Biochemist: Which surface does this 80-residue minibinder cover on its target, an HU family DNA-binding protein from Chloroflexota?

The target: MNHTQRIAHVARQRRYLTKALVREAVESYFEVLAEDISTGDWVDLPGIGKLQVIQEDANVELTSFGSNGQRVKRRVTRRLRTRIRLYDRFKVRCRNK

The starting binder: SEEEKREREELMTNIGVGLAKEFRGEGFTKEQAESFAKEFLEAFPSSNALAIGFAFLVAFEYPDLSQEEIFEIYKEIYDQ

Predicted starting complex, target first:
Amino acid sequence: MNHTQRIAHVARQRRYLTKALVREAVESYFEVLAEDISTGDWVDLPGIGKLQVIQEDANVELTSFGSNGQRVKRRVTRRLRTRIRLYDRFKVRCRNK
Amino acid sequence: SEEEKREREELMTNIGVGLAKEFRGEGFTKEQAESFAKEFLEAFPSSNALAIGFAFLVAFEYPDLSQEEIFEIYKEIYDQ
Repeated sequence: MNHTQRIAHVARQRRYLTKALVREAVESYFEVLAEDISTGDWVDLPGIGKLQVIQEDANVELTSFGSNGQRVKRRVTRRLRTRIRLYDRFKVRCRNK
Repeated sequence: SEEEKREREELMTNIGVGLAKEFRGEGFTKEQAESFAKEFLEAFPSSNALAIGFAFLVAFEYPDLSQEEIFEIYKEIYDQ
């Protein structure tokens, strides 16, 4: 039974919980998580590890394609950087896959 | 707002890129990374999880792509 099936299963057993309500709660959780991450603090991802997103100074020239196929150069002075520390039990689980 | 949506999508794709780098540093295989991404996307049926999972898979497969390039690819696929 996958996560979506488990949500549906729980919703069927509790008449006040619909699939729509459970899906909305999950989306709202990610919105709150994004707010916590935006402060620059370390944030726990249960079962996975901890992460931190910081904004750091950068002096990087990037090349991308414009809508007409032209190479467009721009300079980026600020970038996001994600730091992650995975829990050992998560790494073991992933290696056994 | 559109600006808030864009900022959130940029944050989520950056997280996916960072996770891919961490997976590569730990020596996980492509199959292990794909297995995790599948499980993650199945567990969290949300647009935020999609942005993370997409960016993770692309960054893992193509480590030379910048986070900005990966964000642009995400936007092209999911904003059209």

Structural biologist: It covers a hydrophobic face running from the target's helical Phe30 and Ala34, across strand residues Val53 and Ile84, to Phe90, with charged residues around the rim. Both the structures and each mutation's effect on binding are computed, not measured. Each variant is compared with the parent sequence, the best binder so far.

Biochemist: Would mutating the binder's Gln32 to Asp and Gln67 to Tyr disrupt binding?

Structural biologist: Yes, predicted binding weakens. In helix 4, Tyr67 keeps the hydrogen bond to the target's Leu80 backbone but no longer rests against Arg79. In helix 2, Asp32 loses glutamine's bond to the target's Arg95 backbone, perhaps because it is shorter and cannot donate one.

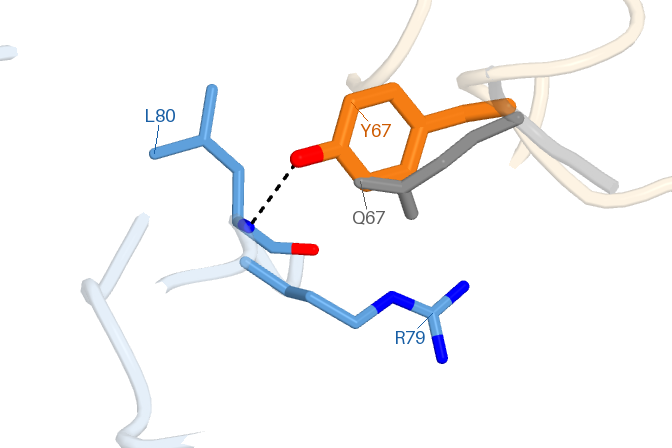
Gln67 to Tyr beside target Arg79 and Leu80, with the old side chain gray, the new one orange and target residues blue. Throughout, dashed lines are the polar contacts of just the one model drawn; a bond that most other predictions lack is treated as absent in the text.

Biochemist: How does Glu10 to Phe, Leu11 to Tyr, Ala43 to Leu and Glu72 to Leu rank against the parent sequence?

Structural biologist: The parent is predicted to bind far more strongly, and the variant cannot be placed reliably. Leu11, in helix 1, normally nestles among target Ala34, Ile37, Val53 and Leu80, where tyrosine may be too bulky. Leu72 also cannot keep glutamate's salt bridge to target Arg74.

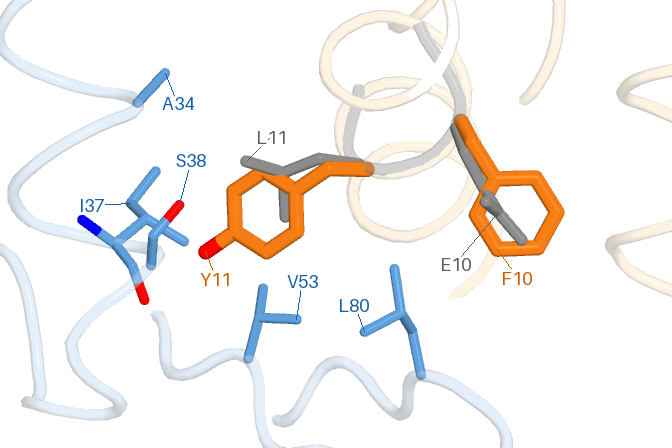
Leu11 to Tyr and Glu10 to Phe, overlaid on the parent's pose near target Ala34, Ile37 and Leu80.

Biochemist: Are Ile15 to Ala, Glu22 to Ile, Gln32 to Ser and Asn48 to Val tolerated together?

Structural biologist: No, predicted affinity falls sharply, with no dependable binding pose. The original residues touch target Val53, Ile84, Arg95 and Glu27, respectively, so packing and hydrogen bonding may suffer together.

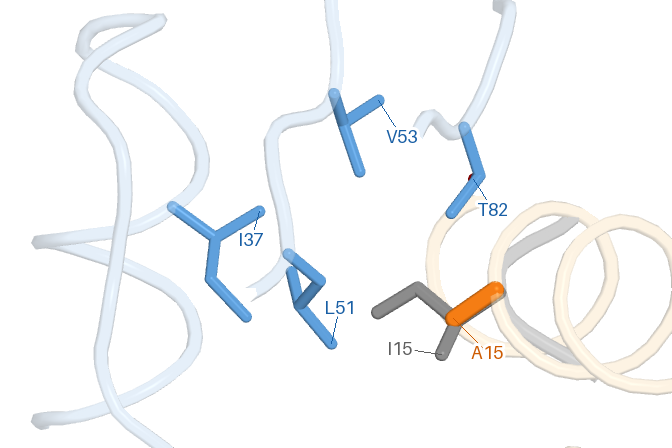
Ile15 to Ala, overlaid on the parent's pose near target Leu51 and Val53.

Biochemist: What is the impact of Met12 to Phe with Phe44 to Tyr?

Structural biologist: Computed binding strength increases, and this becomes the parent sequence. Phe12 keeps methionine's contact with target Ala34 and adds Phe30. The binder's loop residue Tyr44 still touches that same Phe30 and also reaches target Val26. Fuller aromatic coverage of this helix probably helps, though neither mutation is isolated.

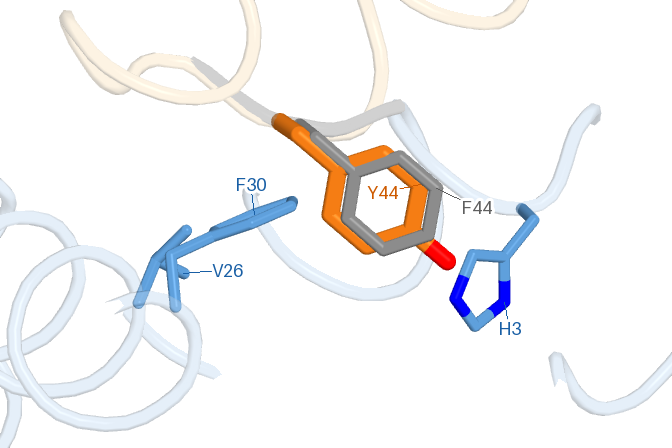
Phe44 to Tyr beside target His3, Val26 and Phe30.

Biochemist: Would Phe12 back to Met, with Tyr44 to Leu, make a stronger or weaker candidate?

Structural biologist: Much weaker, by prediction. Met12 makes no lasting contact, and Leu44 holds target Phe30 but not Val26. The binder's Arg8 also loses its salt bridge to target Glu31. This patch seems to prefer broad rings to aliphatic side chains.

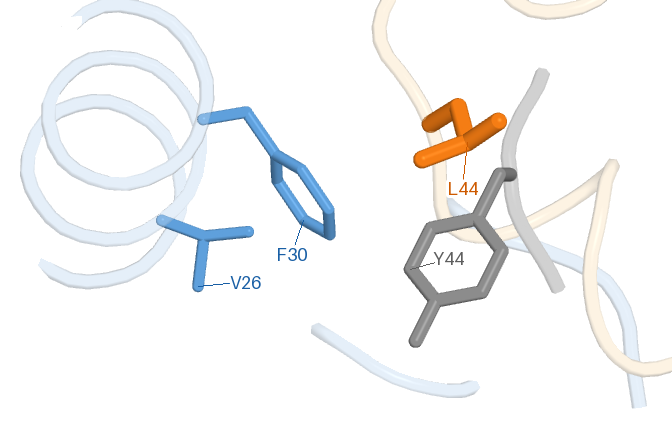
Tyr44 to Leu beside target Val26 and Phe30.

Biochemist: Would Glu39 to Arg and Glu76 to Asn disrupt binding?

Structural biologist: No, modelled binding looks undisturbed, and the parent stays. Arg39 gives up a salt bridge to target Lys97 and sits near the like-charged Arg93, while Asn76 lets go of target Phe65. Those contacts apparently contribute little.

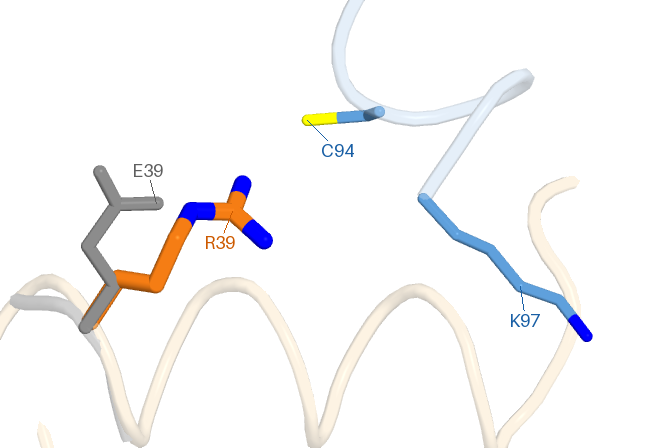
Glu39 to Arg beside target Cys94 and Lys97.

Biochemist: Which binds more strongly, the parent sequence or Ile15 to Val with Glu76 to Lys?

Structural biologist: The variant is predicted to, so both mutations carry forward. Val15 only grazes target Leu51 and Val53, where isoleucine packs, and Lys76 eases off target Phe65. Meanwhile the binder's Phe12 gains target Leu33, and its Asn14 gains target Arg81. A smaller side chain may let helix 1 settle better.

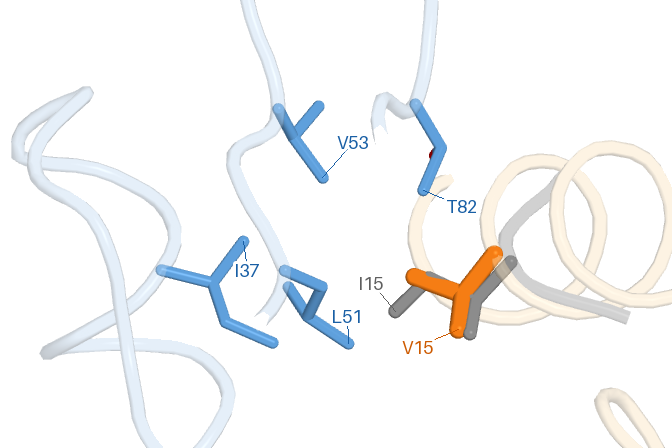
Ile15 to Val among target Ile37, Leu51, Val53 and Thr82.

Biochemist: Can the binder tolerate Arg8 to Tyr, Leu11 to Val, Val15 to Phe and Glu22 to Trp?

Structural biologist: No, expected affinity drops steeply, and no convincing complex emerges. Tyr8 cannot replace arginine's salt bridge to target Glu31. Val11 may underfill leucine's site, while the rings at 15 and 22 may crowd the target's strands.

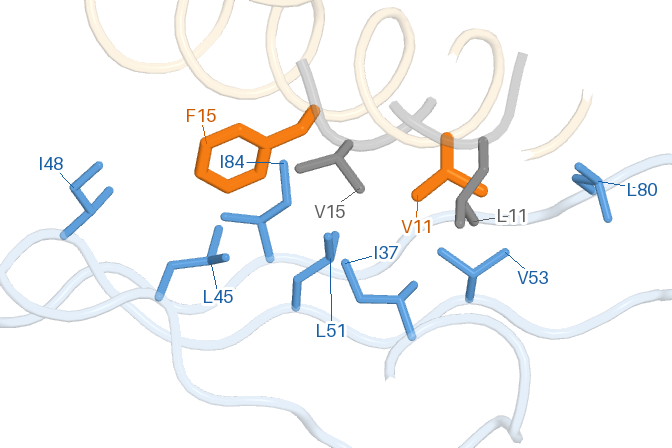
Leu11 to Val and Val15 to Phe, overlaid on the parent's pose near target Ile37, Leu51 and Val53.

Biochemist: What do Asn48 to Ser and Lys76 back to Glu do to binding strength?

Structural biologist: It is essentially unaffected in the predictions, so neither is kept. In helix 3, Ser48 loses asparagine's hydrogen bond to target Glu27 but still lies against Phe30, suggesting that bond is dispensable. Either residue at 76 merely brushes target Phe65.

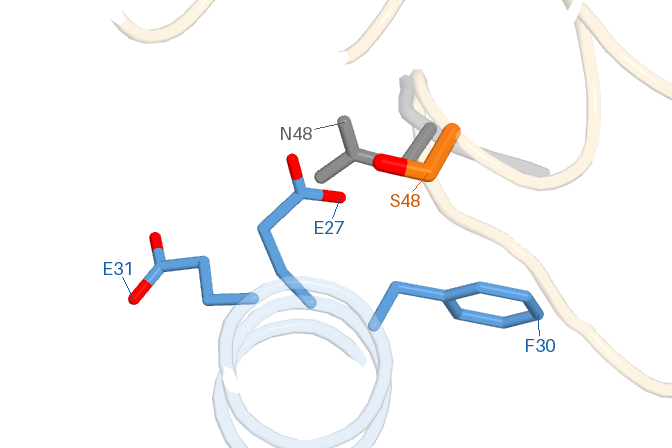
Asn48 to Ser beside target Glu27, Phe30 and Glu31.

Biochemist: Is Arg8 to Glu with Phe36 to Tyr a stronger or weaker candidate?

Structural biologist: Far weaker, as computed, with no trustworthy pose. Glu8 would face target Glu31 with a like charge. Tyr36 would bring a hydroxyl to where phenylalanine meets the target's nonpolar Ile48 and Phe90. Either could be responsible.

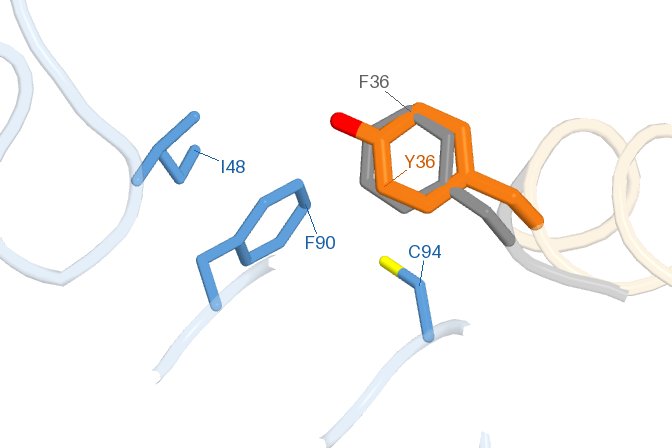
Phe36 to Tyr near target Ile48, Phe90 and Cys94.

Biochemist: Would Glu26 to Asn and Tyr44 to Val disrupt binding?

Structural biologist: Yes, binding is predicted to decline. Neutral Asn26 hydrogen-bonds to target Lys91 but forfeits salt bridges to both Lys91 and Arg95. Val44 leaves target Val26 and Phe30 for Thr4 and Arg23. Lost charge pairing and lost aromatic cover are both plausible causes.

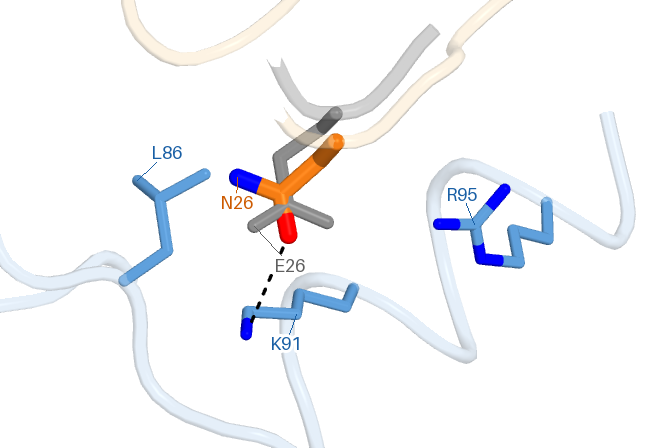
Glu26 to Asn beside target Leu86, Lys91 and Arg95.

Biochemist: How does Glu26 to Asn and Tyr44 to Val, plus Phe12 to Met and Asn14 to Ser, compare with the parent sequence?

Structural biologist: The parent's modelled binding is much stronger. The same salt bridges vanish, Val44 has no stable contact, and Met12 keeps target Ala34 without Phe30 or Leu33. Ser14 still bonds to target Thr82 but misses the Leu80 backbone, probably for lack of reach.

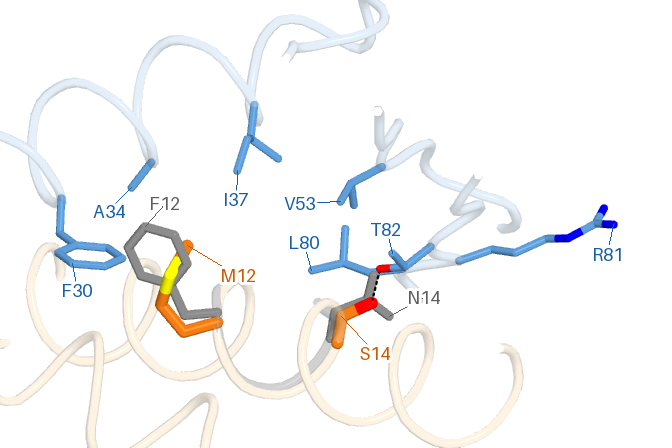
Asn14 to Ser and Phe12 to Met near target Phe30, Ala34, Leu80 and Thr82.

Biochemist: Is Phe28 to Gln with Glu69 to Phe tolerated?

Structural biologist: No, the predicted loss of affinity is large, and the binder's placement becomes uncertain. Loop residue Phe28 ordinarily lies against target Lys91, Cys94 and Arg95, whereas Glu69 hardly reaches target Thr63. Removing the ring is the likelier cause, since long lysine and arginine side chains offer nonpolar surface too.

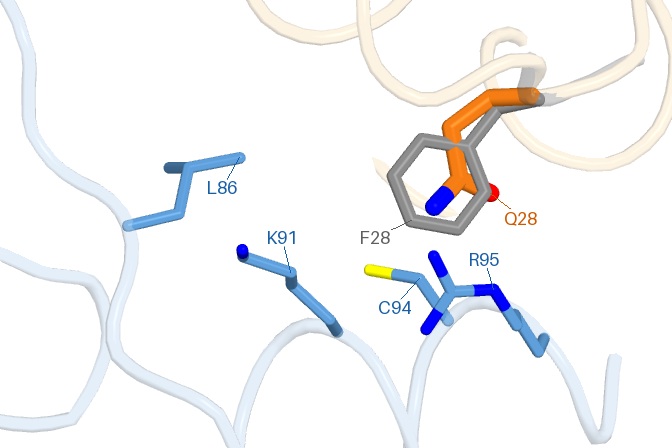
Phe28 to Gln, overlaid on the parent's pose near target Lys91, Cys94 and Arg95.

Biochemist: How do Leu11 to Lys and Glu68 to Arg affect binding?

Structural biologist: Computed binding strength decreases greatly, leaving no reliable pose. Lys11 would bury a charge among target Ala34, Ile37 and Val53, and Arg68 would turn a salt bridge with target Arg79 into likely repulsion.

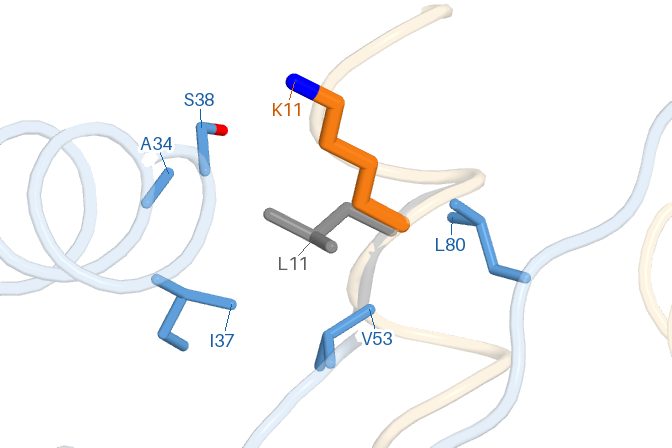
Leu11 to Lys, overlaid on the parent's pose near target Ala34, Ile37 and Val53.

Biochemist: Would Lys5 to Arg, Asn48 to Ser, Glu69 to Ile and Ile73 to Leu be stronger or weaker?

Structural biologist: Stronger, the predictions suggest, and all four enter the parent sequence. Positions 5 and 73 have no persistent contact before or after, Ser48 keeps target Phe30 without Glu27, and Ile69 skims target Thr63 and Ser64. These contacts explain little. The benefit may be indirect, as binder Phe12 and Pro45 gain target Ile37 and Val26, and binder Glu72 hydrogen-bonds to target Ser64.

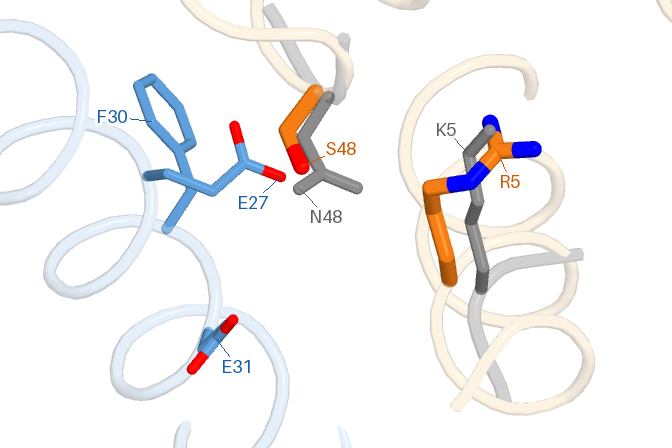
Asn48 to Ser and Lys5 to Arg, with target Glu27, Phe30 and Glu31.

Biochemist: Would Phe56 to Thr with Ile69 back to Glu disrupt binding?

Structural biologist: Yes, severely, according to the predictions. Neither residue at 56 steadily touches the target, and Glu69 loses isoleucine's light contacts. Yet binder Phe23, Phe28 and Ser35 lose target Cys94, Lys91 and Lys97, respectively. Phe56, in helix 3, may support the fold that positions them.

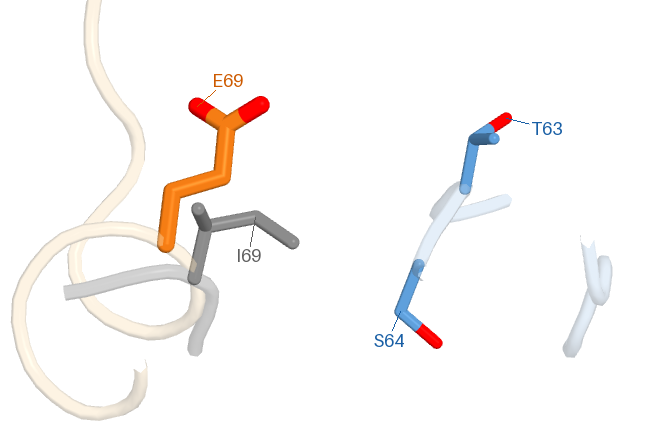
Ile69 to Glu beside target Thr63 and Ser64.

Biochemist: How does Ala33 to Val with Ile69 to Glu rank against the parent sequence?

Structural biologist: The parent is expected to bind more strongly. Neither new residue holds the target, but binder Ser35 loses target Lys97, and binder Glu68 and Glu72 lose contact with target Val76 and the bond to target Ser64. Ile69 may help seat helix 4, although Val33 could share the blame.

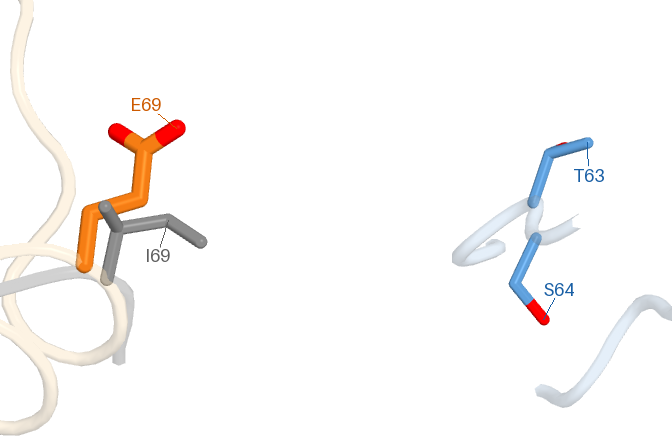
Ile69 to Glu near the target's Thr63 and Ser64.

Biochemist: Which design comes out best overall?

Structural biologist: The one carrying Arg5, Phe12, Val15, Tyr44, Ser48, Ile69, Leu73 and Lys76. It has a confidently modelled interface and is predicted to bind far better than the starting binder.

Its sequence: SEEERREREELFTNVGVGLAKEFRGEGFTKEQAESFAKEFLEAYPSSSALAIGFAFLVAFEYPDLSQEIIFELYKKIYDQ

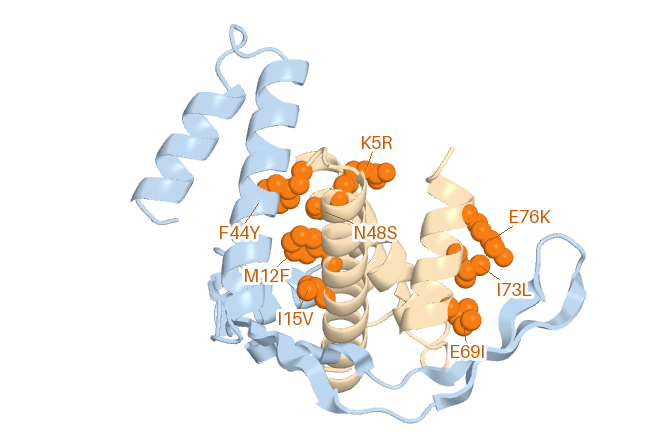
The final complex, with the target pale blue, the binder pale orange and side chains that differ from the start as orange spheres.

Biochemist: So what does this target want from a binder?

Structural biologist: The predictions favor aromatics at binder positions 12 and 44 around target Phe30, leucine at 11 and a compact hydrophobic residue at 15. They also favor keeping the binder's phenylalanines at 23, 28 and 36 against the target helix bearing Phe90. Among polar contacts, they favor binder Asn14 bonding to the target's strand backbone, and binder Arg8, Glu26 and Glu68 pairing with target Glu31, Lys91 and Arg79, respectively. Binder positions 39, 48 and 76 look more forgiving.

Because the mutations come in groups, each preference is an inference. Still, the predictions argue against charge or bulk at 11, losing the rings at 12, 28 or 44, and removing or reversing those paired charges. They also caution against shrinking a residue like the binder's Phe56, which may support the interface without being part of it.